Shaping a minibinder against a CheW-like domain

The target is a CheW-like domain-containing protein from Neuptuniibacter, or possibly one domain of it. Its binding site is a set of strands bordered by loops and a helix near the end of the chain.

Target sequence: MEPQQVSAQLTSEPEIHTIRHGFMISSYPLMIMENVRAEIVKAPPICSIPSTPEWFAGFINHRGETAPVYDLDRYLQIVDEPKENQEWVLLIDNHPNTVGVLLRQPPNSIVDPVLQTEAVTGFPDVIQQAAGQVYEYASQQWLEVDHHRLFMALKKQF

Starting binder, 64 residues: MKFFPDASGREDVLFPLYFVRDIYRYYKERGDEEKAEEIEEAAREFLKRNGSDITEEEFEAIFR

Here is the predicted structure of the unmutated complex.
Amino acid sequence: MEPQQVSAQLTSEPEIHTIRHGFMISSYPLMIMENVRAEIVKAPPICSIPSTPEWFAGFINHRGETAPVYDLDRYLQIVDEPKENQEWVLLIDNHPNTVGVLLRQPPNSIVDPVLQTEAVTGFPDVIQQAAGQVYEYASQQWLEVDHHRLFMALKKQF
Amino acid sequence: MKFFPDASGREDVLFPLYFVRDIYRYYKERGDEEKAEEIEEAAREFLKRNGSDITEEEFEAIFR
């Protein structure tokens, strides 16, 4: 009797999933670049700064780290009521370079998105200039956004 | 009201100062002195509130 082959279990690898951070700004489905640290939190108190645009929400303290927060919905002049009267902050990058984006819709975990080869247009200029690749997920196209380019462009428009 | 969150340590004081310094510089470059002054006043209030050991000379070196 030959020994049983156990190679199927030993050669099976755990399922590997690519999980990306997706978020909605108004009707625009966006996602953070791969390997960028991100965290979602319920919006803590945001301290506004005088004489700054309404699209700069201000600063928060999150676990002892101070981060600026942008309100891209107001930047685009498309502000919907928050779902369930709740706002979130998507915190992007590592301390001390963490920057937040105010969200009025809960963020999305994007699992195993499919890279698309065609560029998309029709995103607002501030987003389009920071665009990376386009992915398909859940019958929707999600635009990858380089947060460094996005935040630098916003900061120059104060 | 409060224009900055409470700071937990020196790094939490310095980062927002550097961030708004860039805004201050943009307003100064455009000649918008009123907005630049309001940003500076907010930064100074933040330092006072947090008991910072940042001196006037250090603030000037950082902020300008």
């Amino acid at each position: 009797m030959e020994p049983q082959q156990v190679s199927a279990q030993l050669t099976s690898e755990p399922e590997i999933h690519t999980i990306r951070h997706g978020f909605m700004i108004s009707s625009y489905p966006l996602m953070i670049m791969e390997n960028v640290r991100a965290e979602i939190v319920k919006a803590p108190p945001i301290c506004s700064i005088p004489s700054t645009p309404e699209w700069f929400a201000g600063f928060i303290n999150h676990r002892g780290e101070t981060a600026p927060v942008y309100d891209l919905d107001r930047y685009l002049q498309i502000v919907d009521e928050p779902k369930e009267n709740q706002e979130w902050v998507l915190l992007i990058d590592n301390h001390p370079n963490t920057v937040g984006v105010l969200l009025r819709q809960p963020p999305n975990s994007i699992v195993d998105p499919v890279l698309q080869t065609e560029a998309v247009t029709g995103f607002p200029d501030v987003i389009q200039q920071a665009a990376g690749q386009v992915y398909e997920y859940a019958s929707q196209q999600w635009l990858e956004v380089d947060h460094h380019r996005l935040f630098m462009a916003l900061k120059k428009q104060f | 009201m409060k224009f900055f969150p409470d700071a937990s340590g020196r790094e939490d004081v310095l980062f927002p100062l550097y961030f708004v310094r860039d805004i201050y510089r943009y307003y100064k470059e455009r000649g918008d002195e009123e907005k630049a002054e309001e940003i500076e006043e907010a930064a100074r209030e933040f330092l006072k509130r947090n008991g910072s050991d940042i001196t006037e000379e250090e603030f000037e070196a950082i902020f300008r």

At the start, the binder's opening loop lies against target residues Cys47, Ile49, Pro50 and Phe59 to Asn61. Its first helix crosses the target's Phe59 and Pro68 toward Lys155 and Phe158, and its second helix meets Pro50 and Ser51. All structures here are modeled, so read every binding effect as a prediction, not a measurement. Each candidate is made from, and compared with, the best design so far, called the parent.

If the binder is given E11Y and K35I, it is predicted to bind far less strongly. In the parent, Glu11 in the first helix grazes target His95, and Lys35 in the second rests on target Ser51. The candidate has no reliable placement, and neither change can be singled out.

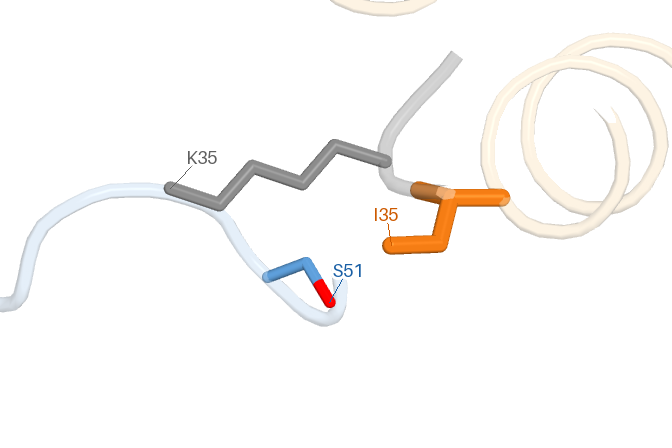
K35I beside target Ser51, with the old side chain gray, the new one orange and the target blue. Dashes in these pictures mark polar contacts in a single prediction; the text goes by what most predictions agree on, which may be fewer bonds.

For D22V, the model gives greatly impaired binding. Binder Asp22, in the first helix, lies against target Lys155 and forms a salt bridge with it. Valine has no charge to offer the lysine, which may be why no dependable pose emerges.

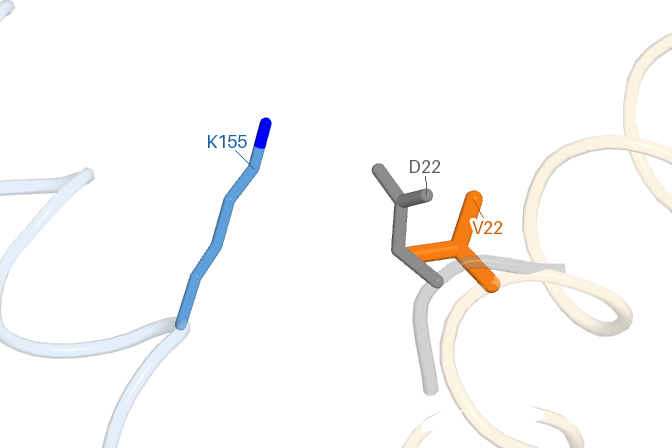
D22V beside target Lys155.

Per the model, D22A probably impairs recognition of the target. Alanine also gives up the salt bridge, and its pose is uncertain. It suits a helix better than valine does, which could account for the smaller penalty.

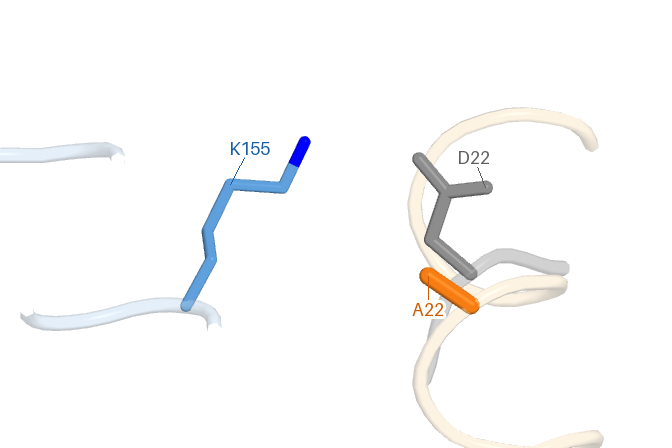
D22A beside target Lys155.

With F4L and F19Y, the binder is expected to bind much more weakly. Its loop residue Phe4 covers target Ile49 and Phe59, while its Phe19, in the first helix, nestles among target Phe56, Phe59, Pro68 and Lys155. Leucine removes a ring, and tyrosine brings a hydroxyl into largely nonpolar surroundings. Either could hurt, and the complex is too uncertain to say which.

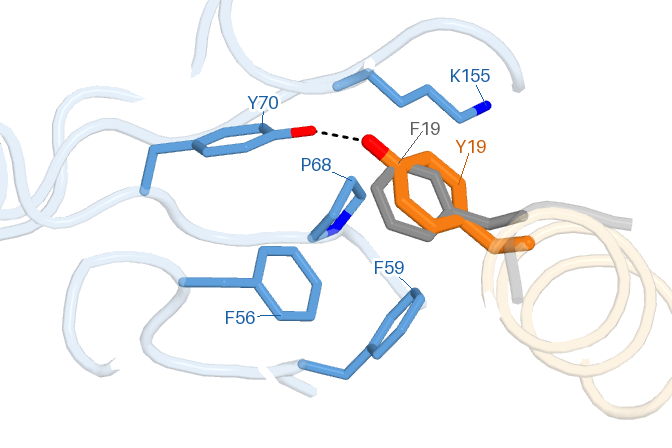
F19Y among target Phe56, Phe59, Pro68, Tyr70 and Lys155.

The prediction for F19L is severely impaired binding. No convincing pose remains. Leucine is still hydrophobic, so the target's pocket seems to need the size or flat face of phenylalanine as well.

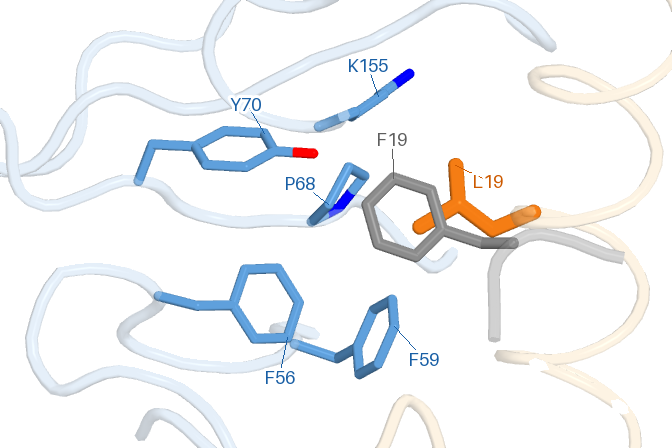
F19L among target Phe56, Phe59, Pro68, Tyr70 and Lys155.

According to the model, F19E probably harms recognition badly. The binder has no clear position on the target. Burying a carboxylate where the ring sat would cost it its bound water, and nearby target Lys155 apparently cannot compensate.

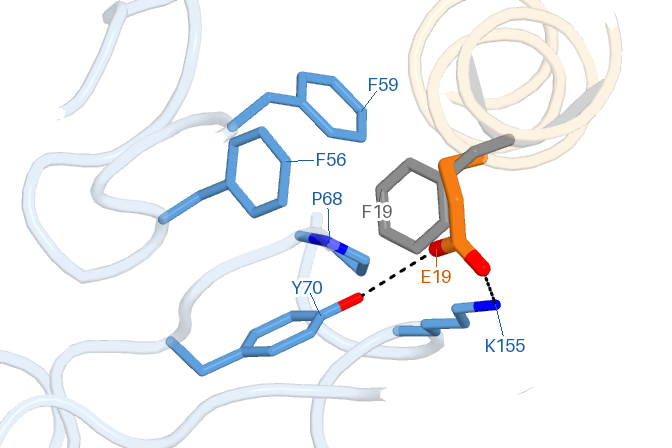
F19E among target Phe56, Phe59, Pro68, Tyr70 and Lys155.

If the binder carries D22F, it is predicted to bind less strongly. The ring touches target Met152 and Lys155, but the salt bridge is gone, as is the hydrogen bond from binder Arg30 to the backbone of target Phe158. Valine, alanine and phenylalanine all fall short, suggesting that the charge of Asp22 matters.

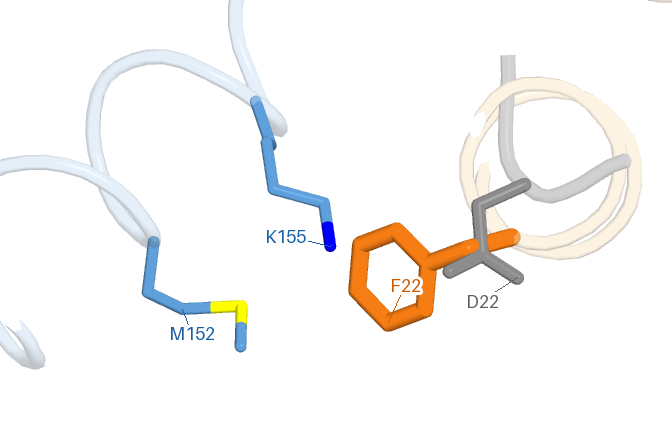
D22F beside target Met152 and Lys155.

For F15Q, the model gives improved binding. Binder Phe15, in the first helix, leaned on target Pro68 and Pro96. Glutamine leaves Pro68, stays against Pro96, and hydrogen bonds to target His95 and the Pro96 backbone. An amide can pair with polar groups that a phenyl ring leaves unsatisfied, the likely source of the gain. This candidate becomes the parent.

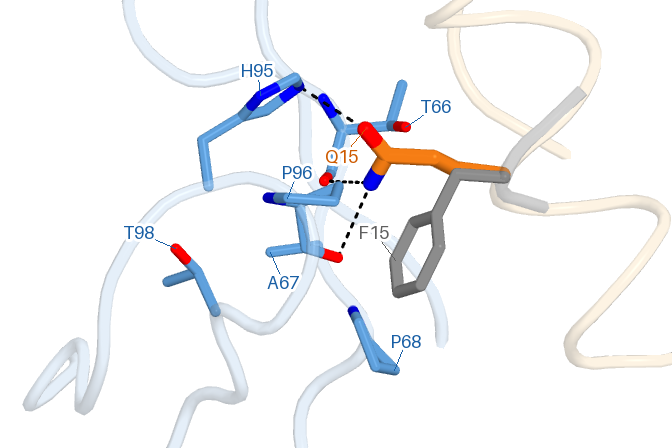
F15Q with target residues including Pro68, His95 and Pro96.

Per the model, P16R with F19Q probably impairs recognition severely. Binder Pro16, in the first helix, sits on target Phe59 and Thr66, next to the pocket that Phe19 fills. Both changes put polar groups on this mostly nonpolar patch, and no trustworthy pose results. The loss fits the other Phe19 replacements, so the effect of P16R itself is unknown.

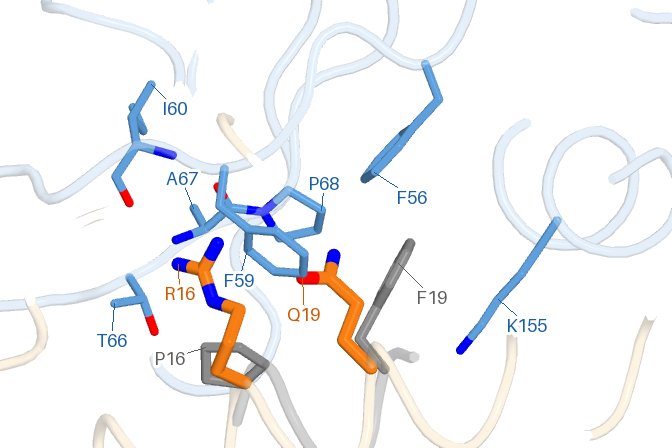
F19Q and P16R laid onto the parent's pose, with target Phe56, Phe59, Thr66, Pro68 and Lys155.

With D12S, the binder is expected to bind more strongly. Both residues, early in the first helix, use their backbone to bond with target Thr66. The aspartate side chain reached the Thr66 backbone, whereas serine reaches that of target Gly64. Binder Phe3 gains contact with target Ile49, and binder Phe4 pairs backbones with target Ser48, although packing is lost between Phe4 and target Phe59 and between binder Gln15 and target Pro96. The small, neutral side chain may let the opening loop settle better. D12S is carried forward.

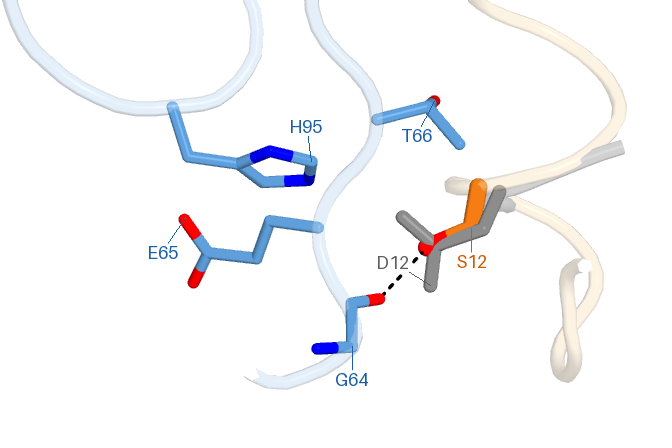
D12S with target Gly64, Glu65, Thr66 and His95.

The prediction for F3W with Y26M is improved binding. In the binder's opening loop, the larger tryptophan keeps the contacts with target Ile49 and Pro50 and adds Ser48. In the first helix, Met26 lies on target Lys156 as tyrosine did. Broader coverage of the target loop is a plausible reason, but neither change is tested alone. Both pass into the parent.

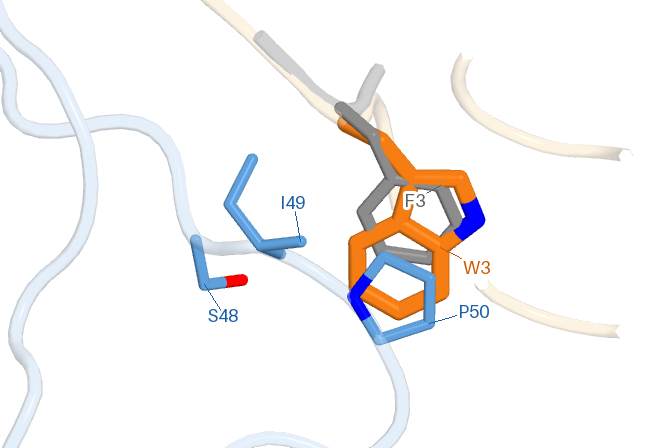
F3W against target Ser48, Ile49 and Pro50.

According to the model, A7P with Y18R probably weakens recognition greatly. Ala7, in the binder's opening loop, brushed target Asn61 and Thr66, while proline holds no lasting contact. Neither does position 18 in the first helix, before or after. The binder shifts: its Trp3 leaves target Ser48, Ile49 and Pro50 for Cys47 and Phe59, and its Arg30 gains a bond to the backbone of target Lys156.

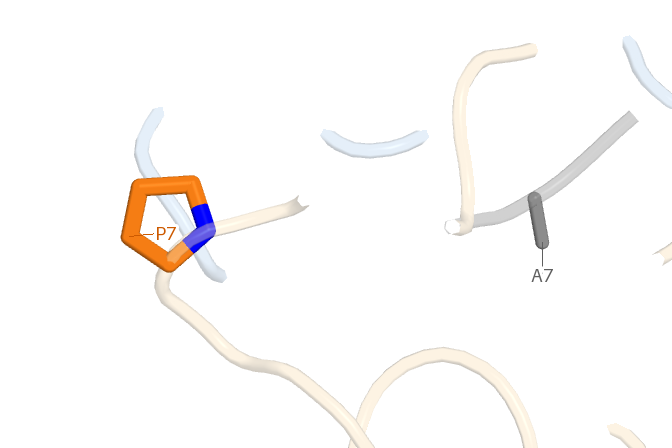
A7P, with the old binder laid onto the new pose.

If A7P is made alone, the binder is predicted to bind far less strongly. Again the light contacts of Ala7 vanish and the pose moves. Binder Trp3 and Phe46 reach target Cys47, but Trp3 loses target Ile49 and Pro50, and binder Phe4 loses its backbone bond to target Ser48. Proline is thus enough to do the damage, perhaps because its ring restricts the shape of the loop.

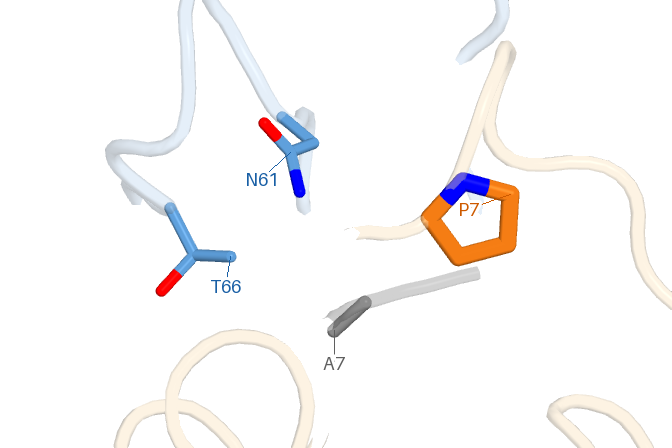
A7P near target Asn61 and Thr66.

For E11D, the model gives essentially unaltered binding. Binder Glu11 now lies against target His95 and hydrogen bonds to it, while the shorter aspartate hardly reaches it. That bond appears to contribute little. The parent keeps glutamate.

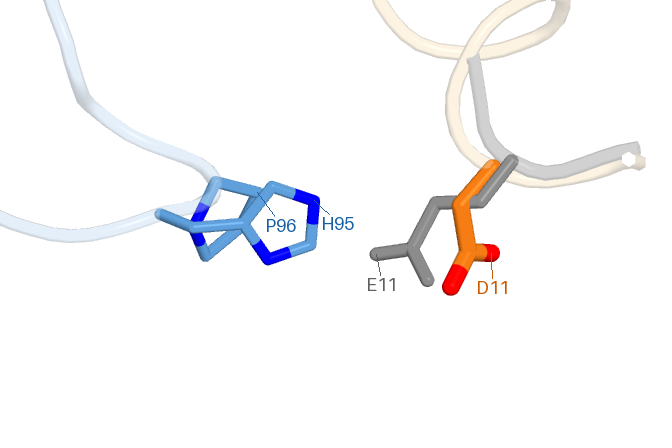
E11D near target His95 and Pro96.

Per the model, V20L probably impairs recognition. Binder Val20, in the first helix, only skims target Ile49 and Phe59, and leucine presses on both. Binder Phe4 gains target Cys47, Phe59 and Asn61, but Trp3 comes off target Ser48, Ile49 and Pro50. The extra bulk seems to win local contact at the expense of a more valuable loop arrangement.

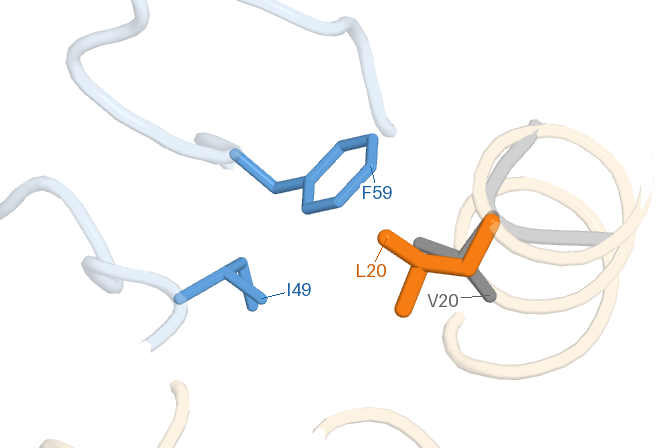
V20L beside target Ile49 and Phe59.

With D32E, the binder is expected to bind about as strongly. Neither acid, in the loop between the binder's helices, keeps contact with the target. Binder Phe4 regains target Phe59 without evident benefit, and the parent stands.

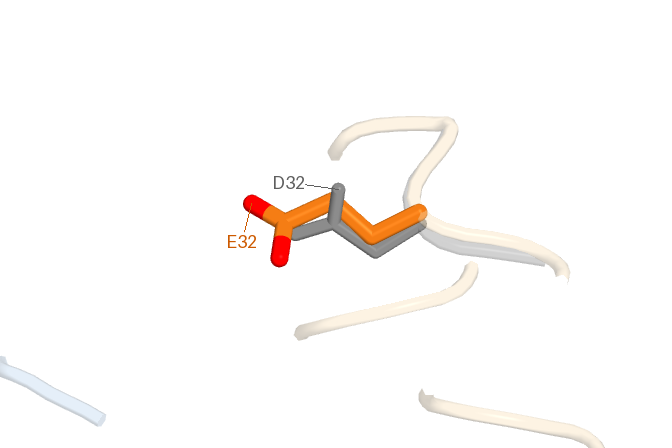
D32E, with no target residue close enough to draw.

The best design overall carries F3W, D12S, F15Q and Y26M. It is predicted to bind far better than the starting binder, and its interface is modeled with confidence.

Final sequence: MKWFPDASGRESVLQPLYFVRDIYRMYKERGDEEKAEEIEEAAREFLKRNGSDITEEEFEAIFR

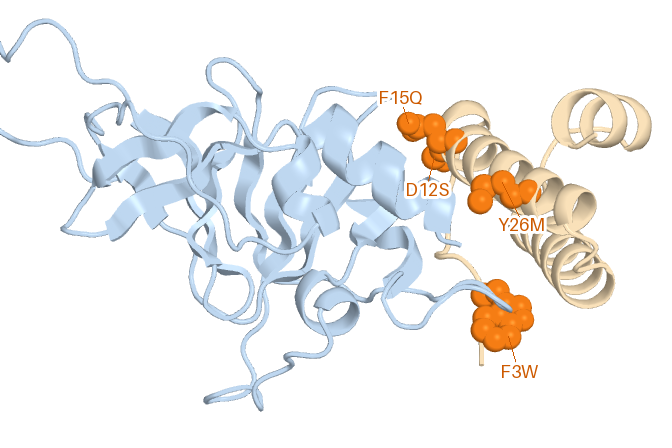
The final complex, with the target pale blue, the binder pale orange and the changed side chains as orange spheres.

The predictions favor a nonpolar center with polar partners around it. On the binder, that means phenylalanine at 19 against target Phe56, Phe59 and Pro68, and aspartate at 22 opposite target Lys155. They favor small, neutral serine at 12 near target Thr66, and glutamine at 15 bonded to the backbone of target Pro96. The bonds these two first made to target Gly64 and His95 are absent from the final model, so those are less certain. Tryptophan at 3, introduced along with methionine at 26, spans target Ser48 to Pro50, while binder Phe4 pairs backbones with Ser48.

The binder tolerates swapping one acid for another at 11 and 32. The predictions argue against replacing Phe19, removing the charge at 22, or placing proline at 7 or leucine at 20, both of which draw Trp3 away from target Ile49 and Pro50.